Interviewer: The target is nucleoid-associated protein F4048_01025 from Gammaproteobacteria.

Target sequence: MKKINDLGDFLGQAQQMQAHMQQLQSEITKTEVVGESGAGLVRLTMNGAHEVLKVSVDPSLMNPEESEILEELIAAAANDAARRVEAAHQKKMSEMAGGLGGLGGLARKLSG

Starting minibinder: EEEFLEAFEELERLADRLPPGSEAARVLAEILEQMAEFYLRYGPGDEPAREMFREFLRRRRRR

Predicted starting complex, target first:
Amino acid sequence: MKKINDLGDFLGQAQQMQAHMQQLQSEITKTEVVGESGAGLVRLTMNGAHEVLKVSVDPSLMNPEESEILEELIAAAANDAARRVEAAHQKKMSEMAGGLGGLGGLARKLSG
Amino acid sequence: EEEFLEAFEELERLADRLPPGSEAARVLAEILEQMAEFYLRYGPGDEPAREMFREFLRRRRRR
């Protein structure tokens, strides 16, 4: 009786966590971040799949004399965006781990 | 990420003790597989952990 009830509680919680994991996985590639460089002169939007969606350049950089700095700022904005994507991935992993910790607690109870 | 690996190990230990063919065993096996796939796709580049998850998936698919 008690062992069956504890296993049923585990199963219900595990099924809820499985649905949550599916939700987190679907959200991760859709998450968008904005990388910046030059105090905002270049802004680059990237999603969780590392696809660049948009680049915005301040008009002050749109001339031939600024071409090298523009190129450097685009690279920097892309690297900043990539760092933000990695942070978003870690946040989703931490959210998943937090829910899975509840299952781990139930697992220990069932074992012991 | 450390919490993720700890949760995986705890659930893996439980899976070893569950009755084969039970609904709980099936759901837990699916969760473990999904965790491994998630880590390999989105997790950090910790090669020992990544190899552990690759080996886990290989063993599971041989069943």
């Amino acid at each position: 009786m008690k062992k069956i009830n504890d296993l049923g509680d585990f199963l219900g919680q595990a099924q809820q966590m499985q649905a949550h994991m599916q939700q987190l996985q679907s959200e991760i590639t859709k998450t968008e971040v904005v990388g910046e460089s030059g105090a905002g002169l270049v802004r680059l939007t990237m999603n969780g799949a590392h696809e660049v969606l948009k680049v915005s350049v301040d008009p002050s950089l749109m001339n031939p004399e600024e071409s090298e700095i523009l190129e450097e700022l685009i690279a920097a904005a892309a690297n900043d965006a990539a760092r933000r994507v990695e942070a978003a991935h870690q946040k989703k992993m931490s959210e998943m781990a937090g829910g899975l910790g509840g299952l781990g607690g139930l697992a220990r109870k069932l074992s012991g | 990420e450390e919490e993720f690996l700890e949760a995986f190990e705890e659930l893996e230990r439980l899976a070893d003790r569950l009755p084969p063919g039970s609904e709980a065993a099936r759901v837990l096996a699916e969760i473990l597989e999904q965790m491994a796939e998630f880590y390999l796709r989105y997790g950090p580049g910790d090669e020992p952990a990544r190899e552990m998850f690759r080996e886990f998936l290989r063993r599971r698919r041989r069943r």

Designer: Every structure and binding outcome discussed here is a computed prediction, not a measurement.

Interviewer: The first trial makes p.Glu30Gly and p.Gln34Thr in the binder's second helix. Glu30 hydrogen-bonds to target Gln18, and Gln34 rests against target Met21. What happens?

Designer: The ranking is essentially unchanged, so the starting design stays. Gly30 bonds to Gln18 through its backbone, while Thr34 bonds to it too and still touches Met21. One polar arrangement seems to replace another.

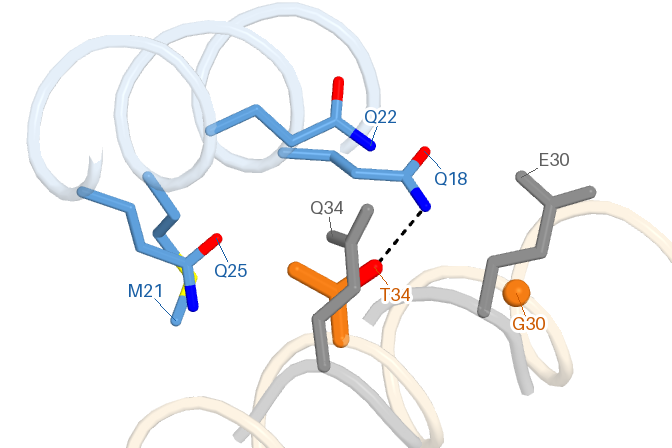
Mutations p.Gln34Thr and p.Glu30Gly near target Gln18 and Met21, with old side chains gray, new ones orange and target residues blue. These views use one predicted model apiece and draw its polar contacts as dashes; the text counts only contacts that most of the models share.

Interviewer: What about p.Ile31Leu, in the same helix, where isoleucine touches target Ala14 and Met21?

Designer: It is predicted to improve binding and becomes the running best. Leu31 lies against target Gln18 instead, and binder Phe38 picks up Met21. Leucine branches farther from the backbone, which may suit the helix and this surface better.

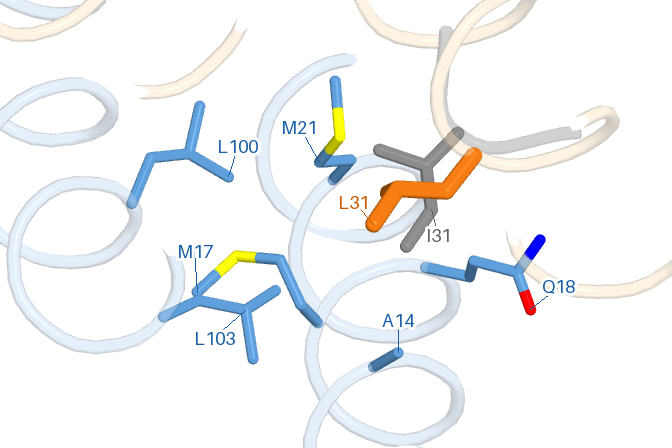
Mutation p.Ile31Leu with target Ala14, Met17, Gln18 and Met21.

Interviewer: Next come p.Phe4Tyr in the first helix, with p.Leu28Met and p.Phe38Leu in the second. Phe4 touches target Met93 and Leu100, Leu28 meets target Phe10, and Phe38 spans target Met21, Gln25, Ile28, Met93 and Met96.

Designer: The modelled interaction gets stronger, and all three carry forward. Tyr4 adds Ala97, Met28 keeps Phe10, and Leu38 gives up Ile28. Binder Arg41 also gains a hydrogen bond to Gln25. No single mutation can take the credit.

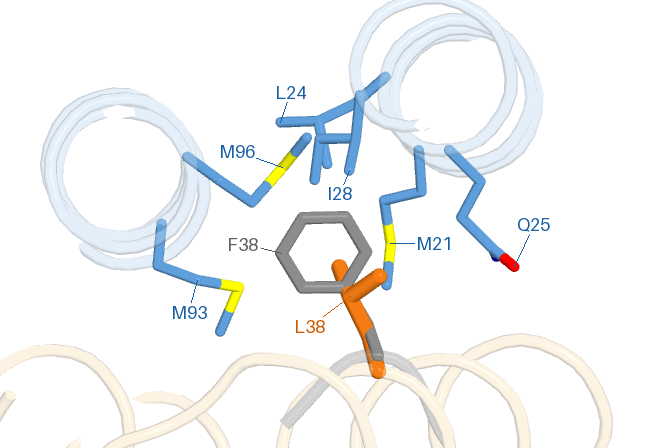
Mutation p.Phe38Leu with target Met21, Gln25, Ile28, Met93 and Met96.

Interviewer: Now p.Val27Ile, p.Gln34Thr and p.Tyr42Phe in the second helix, plus terminal p.Arg63Gln. On the target, Val27 touches Leu11 and Gln15, Gln34 touches Gln18 and Met21, and Tyr42 meets Gln25, Ile28, His89 and Met93. Arg63 has no lasting partner.

Designer: This set outperforms in silico and is kept. Ile27 and Phe42 retain those neighbors, Thr34 hydrogen-bonds to target Gln18 and Gln22, and Gln63 stays uninvolved. Added hydrophobicity or the new bonds could help, though Thr34 brought no gain when paired with Gly30.

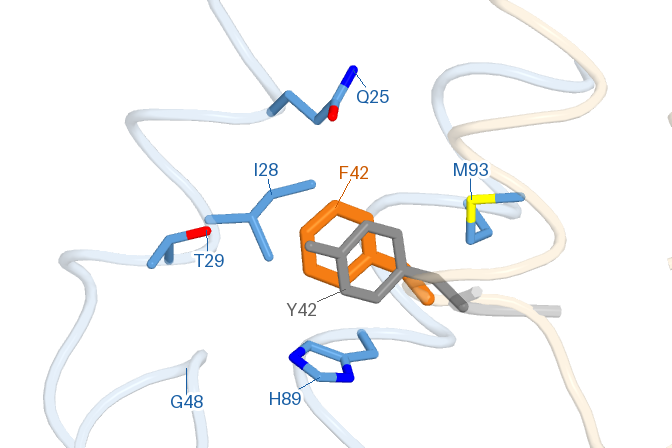
Mutation p.Tyr42Phe with target Gln25, Ile28, His89 and Met93.

Interviewer: And p.Leu11Ile with p.Glu30Gly? The binder's Leu11, in the first helix, sits against target Phe10, Leu103 and Gly104, while Glu30 now only grazes target Gln18.

Designer: The pair ranks about level and is not kept. Ile11 makes lighter contact, and Gly30 bonds to Gln18 through its backbone. These effects may be small or may cancel.

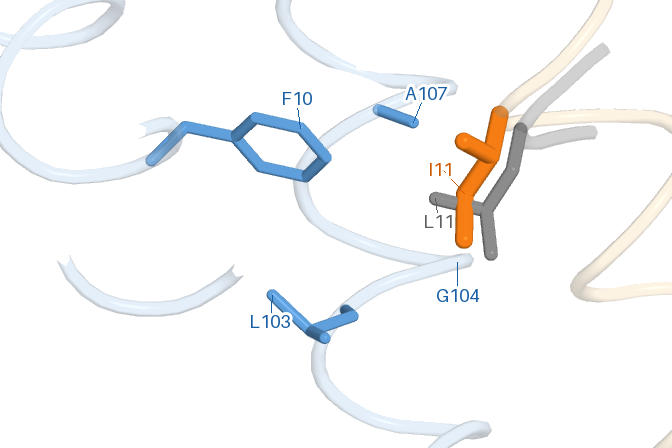
Mutation p.Leu11Ile with target Phe10, Leu103, Gly104 and Ala107.

Interviewer: How do p.Tyr4Lys and p.Tyr39Gln fare? Tyr4 covers target Met93, Ala97 and Leu100, and Tyr39, in the second helix, also touches Met93.

Designer: They rank worse. Gln39 still reaches Met93, but Lys4 keeps only Ala97. A flexible, charged chain probably covers this greasy patch less well than a ring, although either mutation could contribute.

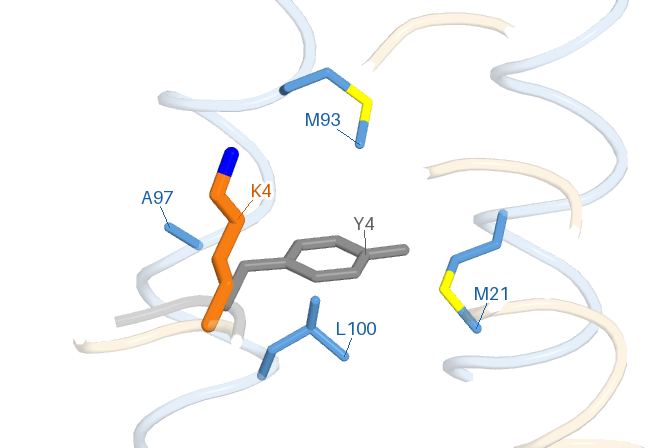
Mutation p.Tyr4Lys with target Met93, Ala97 and Leu100.

Interviewer: Take p.Glu30Leu, p.Leu31Ile and p.Gly43Phe. Glu30 brushes target Gln18, Leu31 contacts target Ala14 and Gln18, and Gly43, in the loop after the second helix, skims target Met93.

Designer: The modelled interaction gets much weaker. Leu30 touches Gln18, Ile31 keeps both partners, and Phe43 reaches target Gln90 and Met93, so these contacts hardly explain it. Isoleucine already ranked below leucine at 31, and replacing glycine may strain the loop.

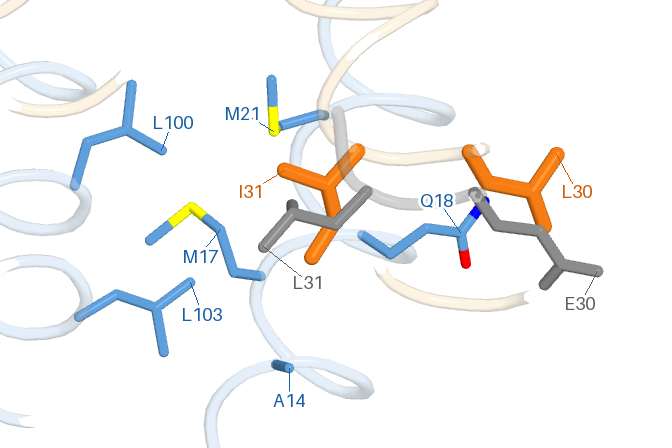
Mutations p.Leu31Ile and p.Glu30Leu with target Ala14, Met17, Gln18 and Met21.

Interviewer: What of p.Glu3Met, p.Ile27Gln and p.Thr34Lys? Glu3, in the first helix, lies on target Ala97 and Gly101. Ile27 touches target Leu11 and Gln15, and Thr34 bonds to target Gln18 and Gln22.

Designer: The combination underperforms in silico. Met3 adds target Gly98, but Gln27 makes only faint contact, and Lys34 bonds to Gln22 and Gln25 while binder Arg41 loses its Gln25 bond. Poorer nonpolar packing at 27 is one plausible cause.

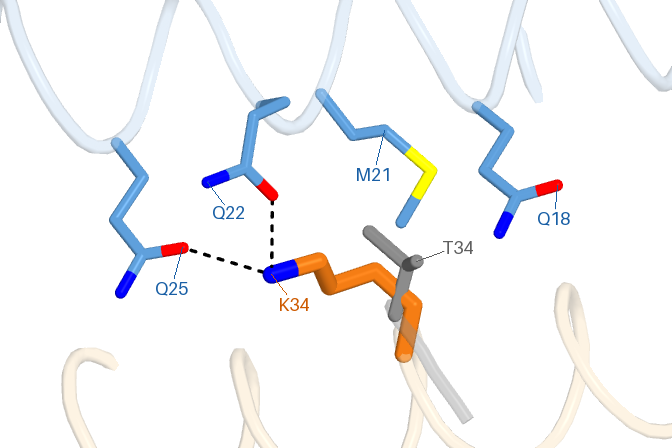
Mutation p.Thr34Lys with target Gln18, Met21, Gln22 and Gln25.

Interviewer: Then p.Glu10Asp, in the first helix. Glu10 touches target Gly104 and forms a salt bridge with target Arg108.

Designer: Predicted binding holds steady, and Glu10 stays. Aspartate preserves both interactions, suggesting that a shorter acid can serve here.

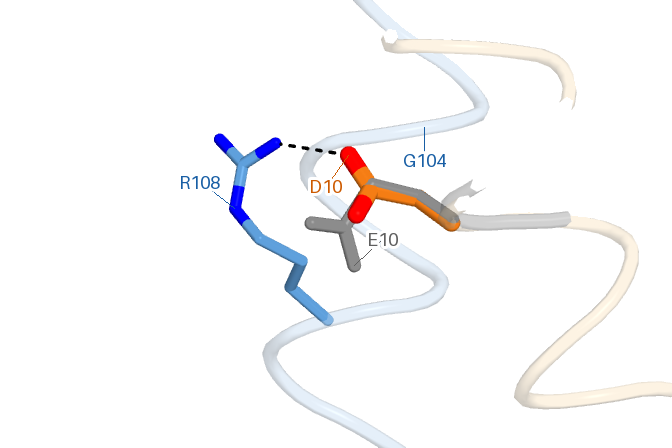
Mutation p.Glu10Asp with target Gly104 and Arg108.

Interviewer: And p.Leu18His? This binder leucine sits in the loop after the first helix, without a consistent target partner.

Designer: There is no real change in rank, so it is left behind. His18 reaches target Leu7, while the binder's Leu11 loses target Leu103 and Gly104, perhaps offsetting the gain.

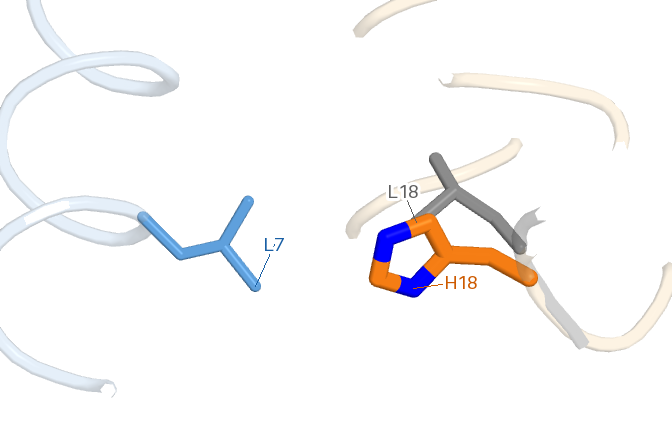
Mutation p.Leu18His with target Leu7.

Interviewer: Consider p.Glu1Met with p.Leu38Phe. Glu1, at the binder's tip, grazes target Met93 and Ser94, and Leu38 touches target Met21, Gln25 and Met96.

Designer: This pair ranks better and becomes the running best. Met1 settles on Met93, and Phe38 spreads across target Met21, Leu24, Gln25, Ile28 and Met93. Both plausibly bury more nonpolar surface. Since the opposite swap at 38 also belonged to an improved design, phenylalanine's own advantage is unproven.

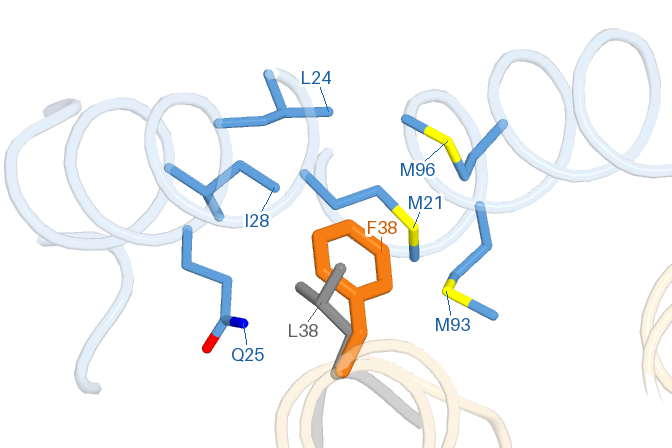
Mutation p.Leu38Phe with target Met21, Leu24, Gln25, Ile28 and Met93.

Interviewer: Next are p.Glu10Gly, p.Phe38Met and p.Gly43Pro. Glu10 pairs with target Arg108, Phe38 covers the patch just described, and Gly43 lightly touches target Met93.

Designer: They are predicted to impair binding. The salt bridge disappears, and binder Arg13 sits near the like-charged Arg108. Met38 exchanges Leu24 and Ile28 for Met96, while Pro43 skims target Glu86, His89 and Gln90. Charge, packing and loop shape could all contribute.

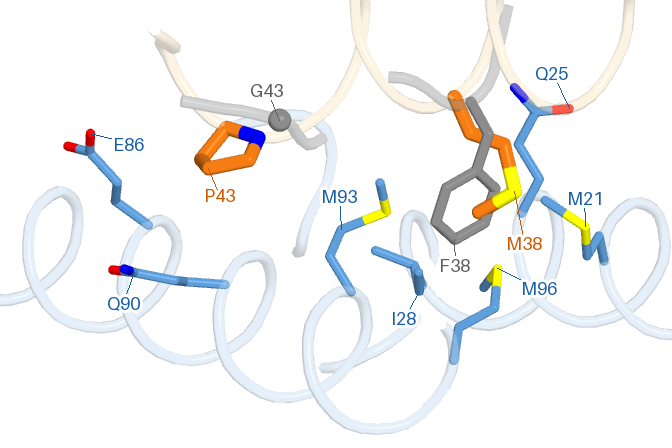
Mutations p.Phe38Met and p.Gly43Pro with target Met21, Ile28, Glu86, Gln90 and Met93.

Interviewer: What about p.Tyr4Asp and p.Ala7Leu, both in the first helix? Tyr4 now touches target Met21, Met93, Ala97 and Leu100, and Ala7 also meets Leu100.

Designer: The design ranks far worse. Asp4 has no stable partner, Leu7 keeps Leu100, and binder Glu3 loses its contacts. A short acid likely leaves the hydrophobic patch uncovered, and the bulkier leucine may nudge the helix away.

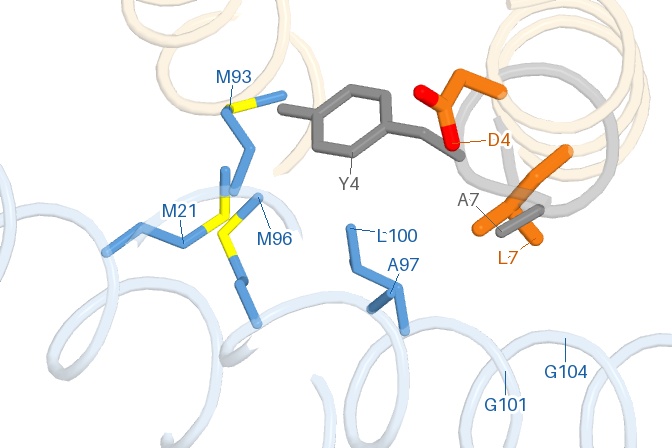
Mutations p.Tyr4Asp and p.Ala7Leu with target Met21, Met93, Ala97 and Leu100.

Interviewer: Now p.Leu14Ala, p.Glu30Asp and p.Leu31Ala. Leu14, in the first helix, touches target Phe10, Ala107 and Leu110. Glu30 brushes target Gln18, and Leu31 meets target Ala14 and Gln18.

Designer: Predicted binding weakens sharply. The alanine at 14 no longer reaches Leu110, Ala31 makes only glancing contact, and Asp30 forms a backbone hydrogen bond with Gln18. Shortening both leucines probably leaves gaps in the interface.

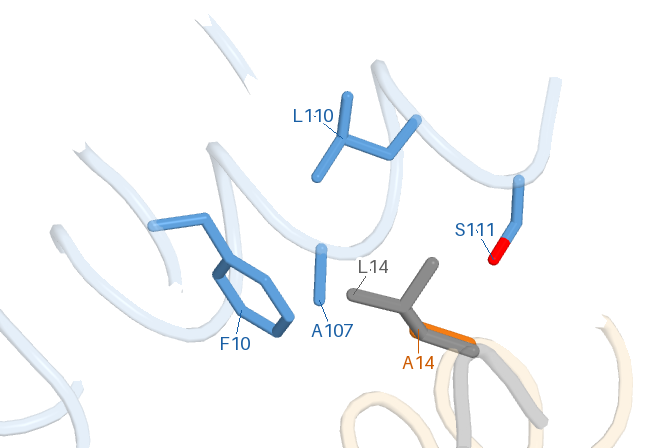
Mutation p.Leu14Ala with target Phe10, Ala107 and Leu110.

Interviewer: How about p.Arg17Gln, p.Met28Gln, p.Leu31His and p.Arg41Asn? Arg17, in the first helix, bonds to the backbone of target Ser111. Met28 touches target Phe10 and Leu11, Leu31 meets target Ala14 and Gln18, and Arg41, in the second helix, bonds to target Gln25.

Designer: These underperform badly in silico. Gln17 loses the bond and Gln28 loses Leu11, though His31 adds target Met17 and Asn41 still bonds to Gln25. Burying polar groups at 28 and 31 may cost more than the contacts repay.

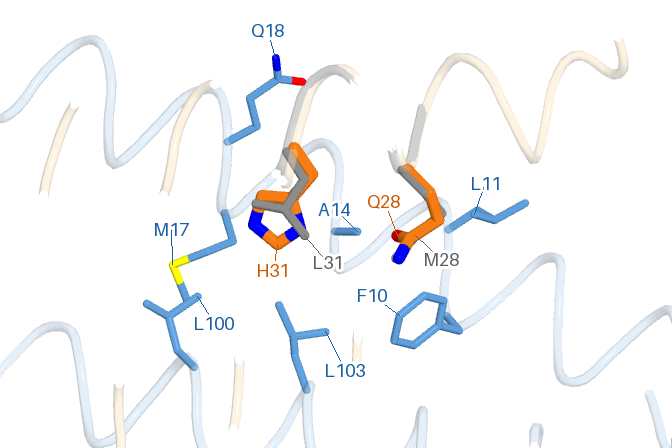
Mutations p.Leu31His and p.Met28Gln with target Phe10, Leu11, Ala14, Met17 and Gln18.

Interviewer: And p.Arg17Glu, p.Leu31Gln, p.Tyr39Met and p.Arg41Glu? The arginines bond to target Ser111 and Gln25, Leu31 lies on target Ala14 and Gln18, and Tyr39 touches target Met93.

Designer: They rank far worse, and the binder's placement is too uncertain to read contacts from. The charge reversals and a polar residue at 31 are suspects, but cannot be separated.

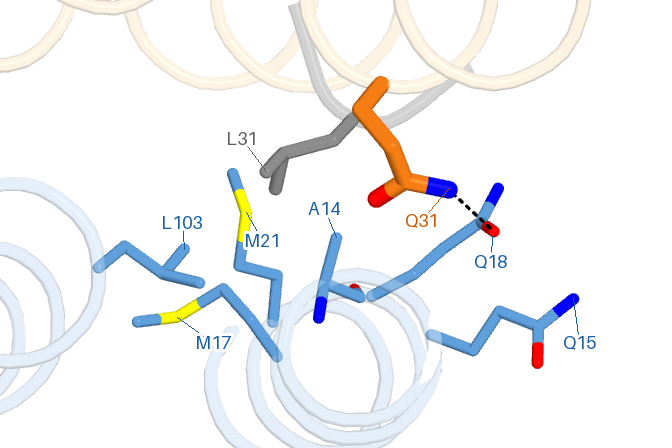
Mutation p.Leu31Gln with target Ala14, Met17 and Gln18.

Interviewer: What does p.Leu11Asn do? That binder leucine rests against target Phe10, Leu103 and Gly104.

Designer: The modelled interaction gets weaker. Asn11 scarcely reaches them, and binder Glu10 loses its salt bridge to Arg108. Isoleucine also made light contact yet was tolerated alongside Gly30, so asparagine's polarity is the likelier problem.

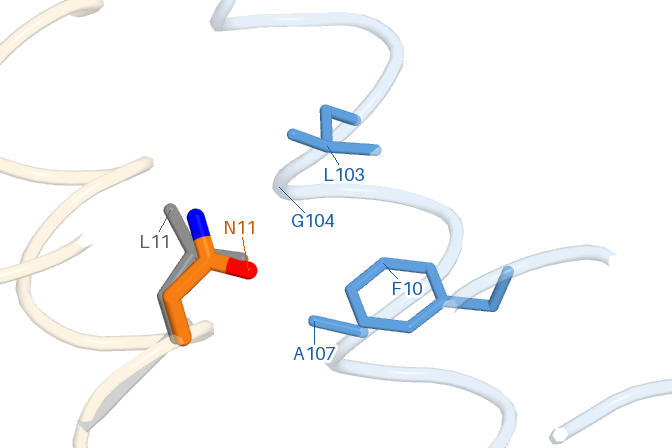
Mutation p.Leu11Asn with target Phe10, Leu103, Gly104 and Ala107.

Interviewer: Which design comes out on top?

Designer: The one completed by p.Glu1Met and p.Leu38Phe, which ranks far better than the start and has a confidently predicted interface. It also carries p.Phe4Tyr, p.Val27Ile, p.Leu28Met, p.Ile31Leu, p.Gln34Thr, p.Tyr42Phe and p.Arg63Gln.

Final sequence: MEEYLEAFEELERLADRLPPGSEAARIMAELLETMAEFYLRFGPGDEPAREMFREFLRRRRRQ

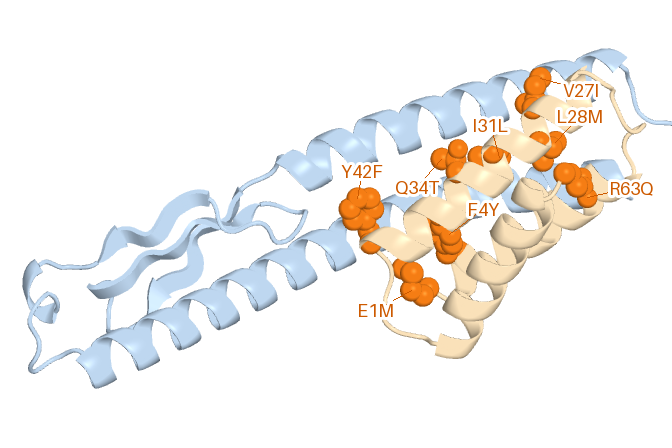
The whole final complex, with the target pale blue, the binder pale orange and side chains that differ from the start as orange spheres.

Interviewer: So what does this target want from a binder?

Designer: The predictions favor broad hydrophobic cover from two helices. Aromatic rings at binder positions 4, 38 and 42 surround target Met93, with leucine also workable at 38. Nonpolar chains at 11, 14, 27 and 28 cover the region around target Phe10 and Leu11. The clearest single-mutation evidence favors leucine over isoleucine at 31 and over asparagine at 11.

Around that core, the favored design has an acid at 10 facing target Arg108, and Arg17, Thr34 and Arg41 hydrogen-bonding to target Ser111, Gln18 and Gln25. Position 30 appears more forgiving. Mostly on the evidence of combined mutations, the predictions discourage charge at 4, polar residues at 11, 27, 28 and 31, shrinking the leucines at 14 and 31, and replacing the loop's Gly43 with something bulky or rigid.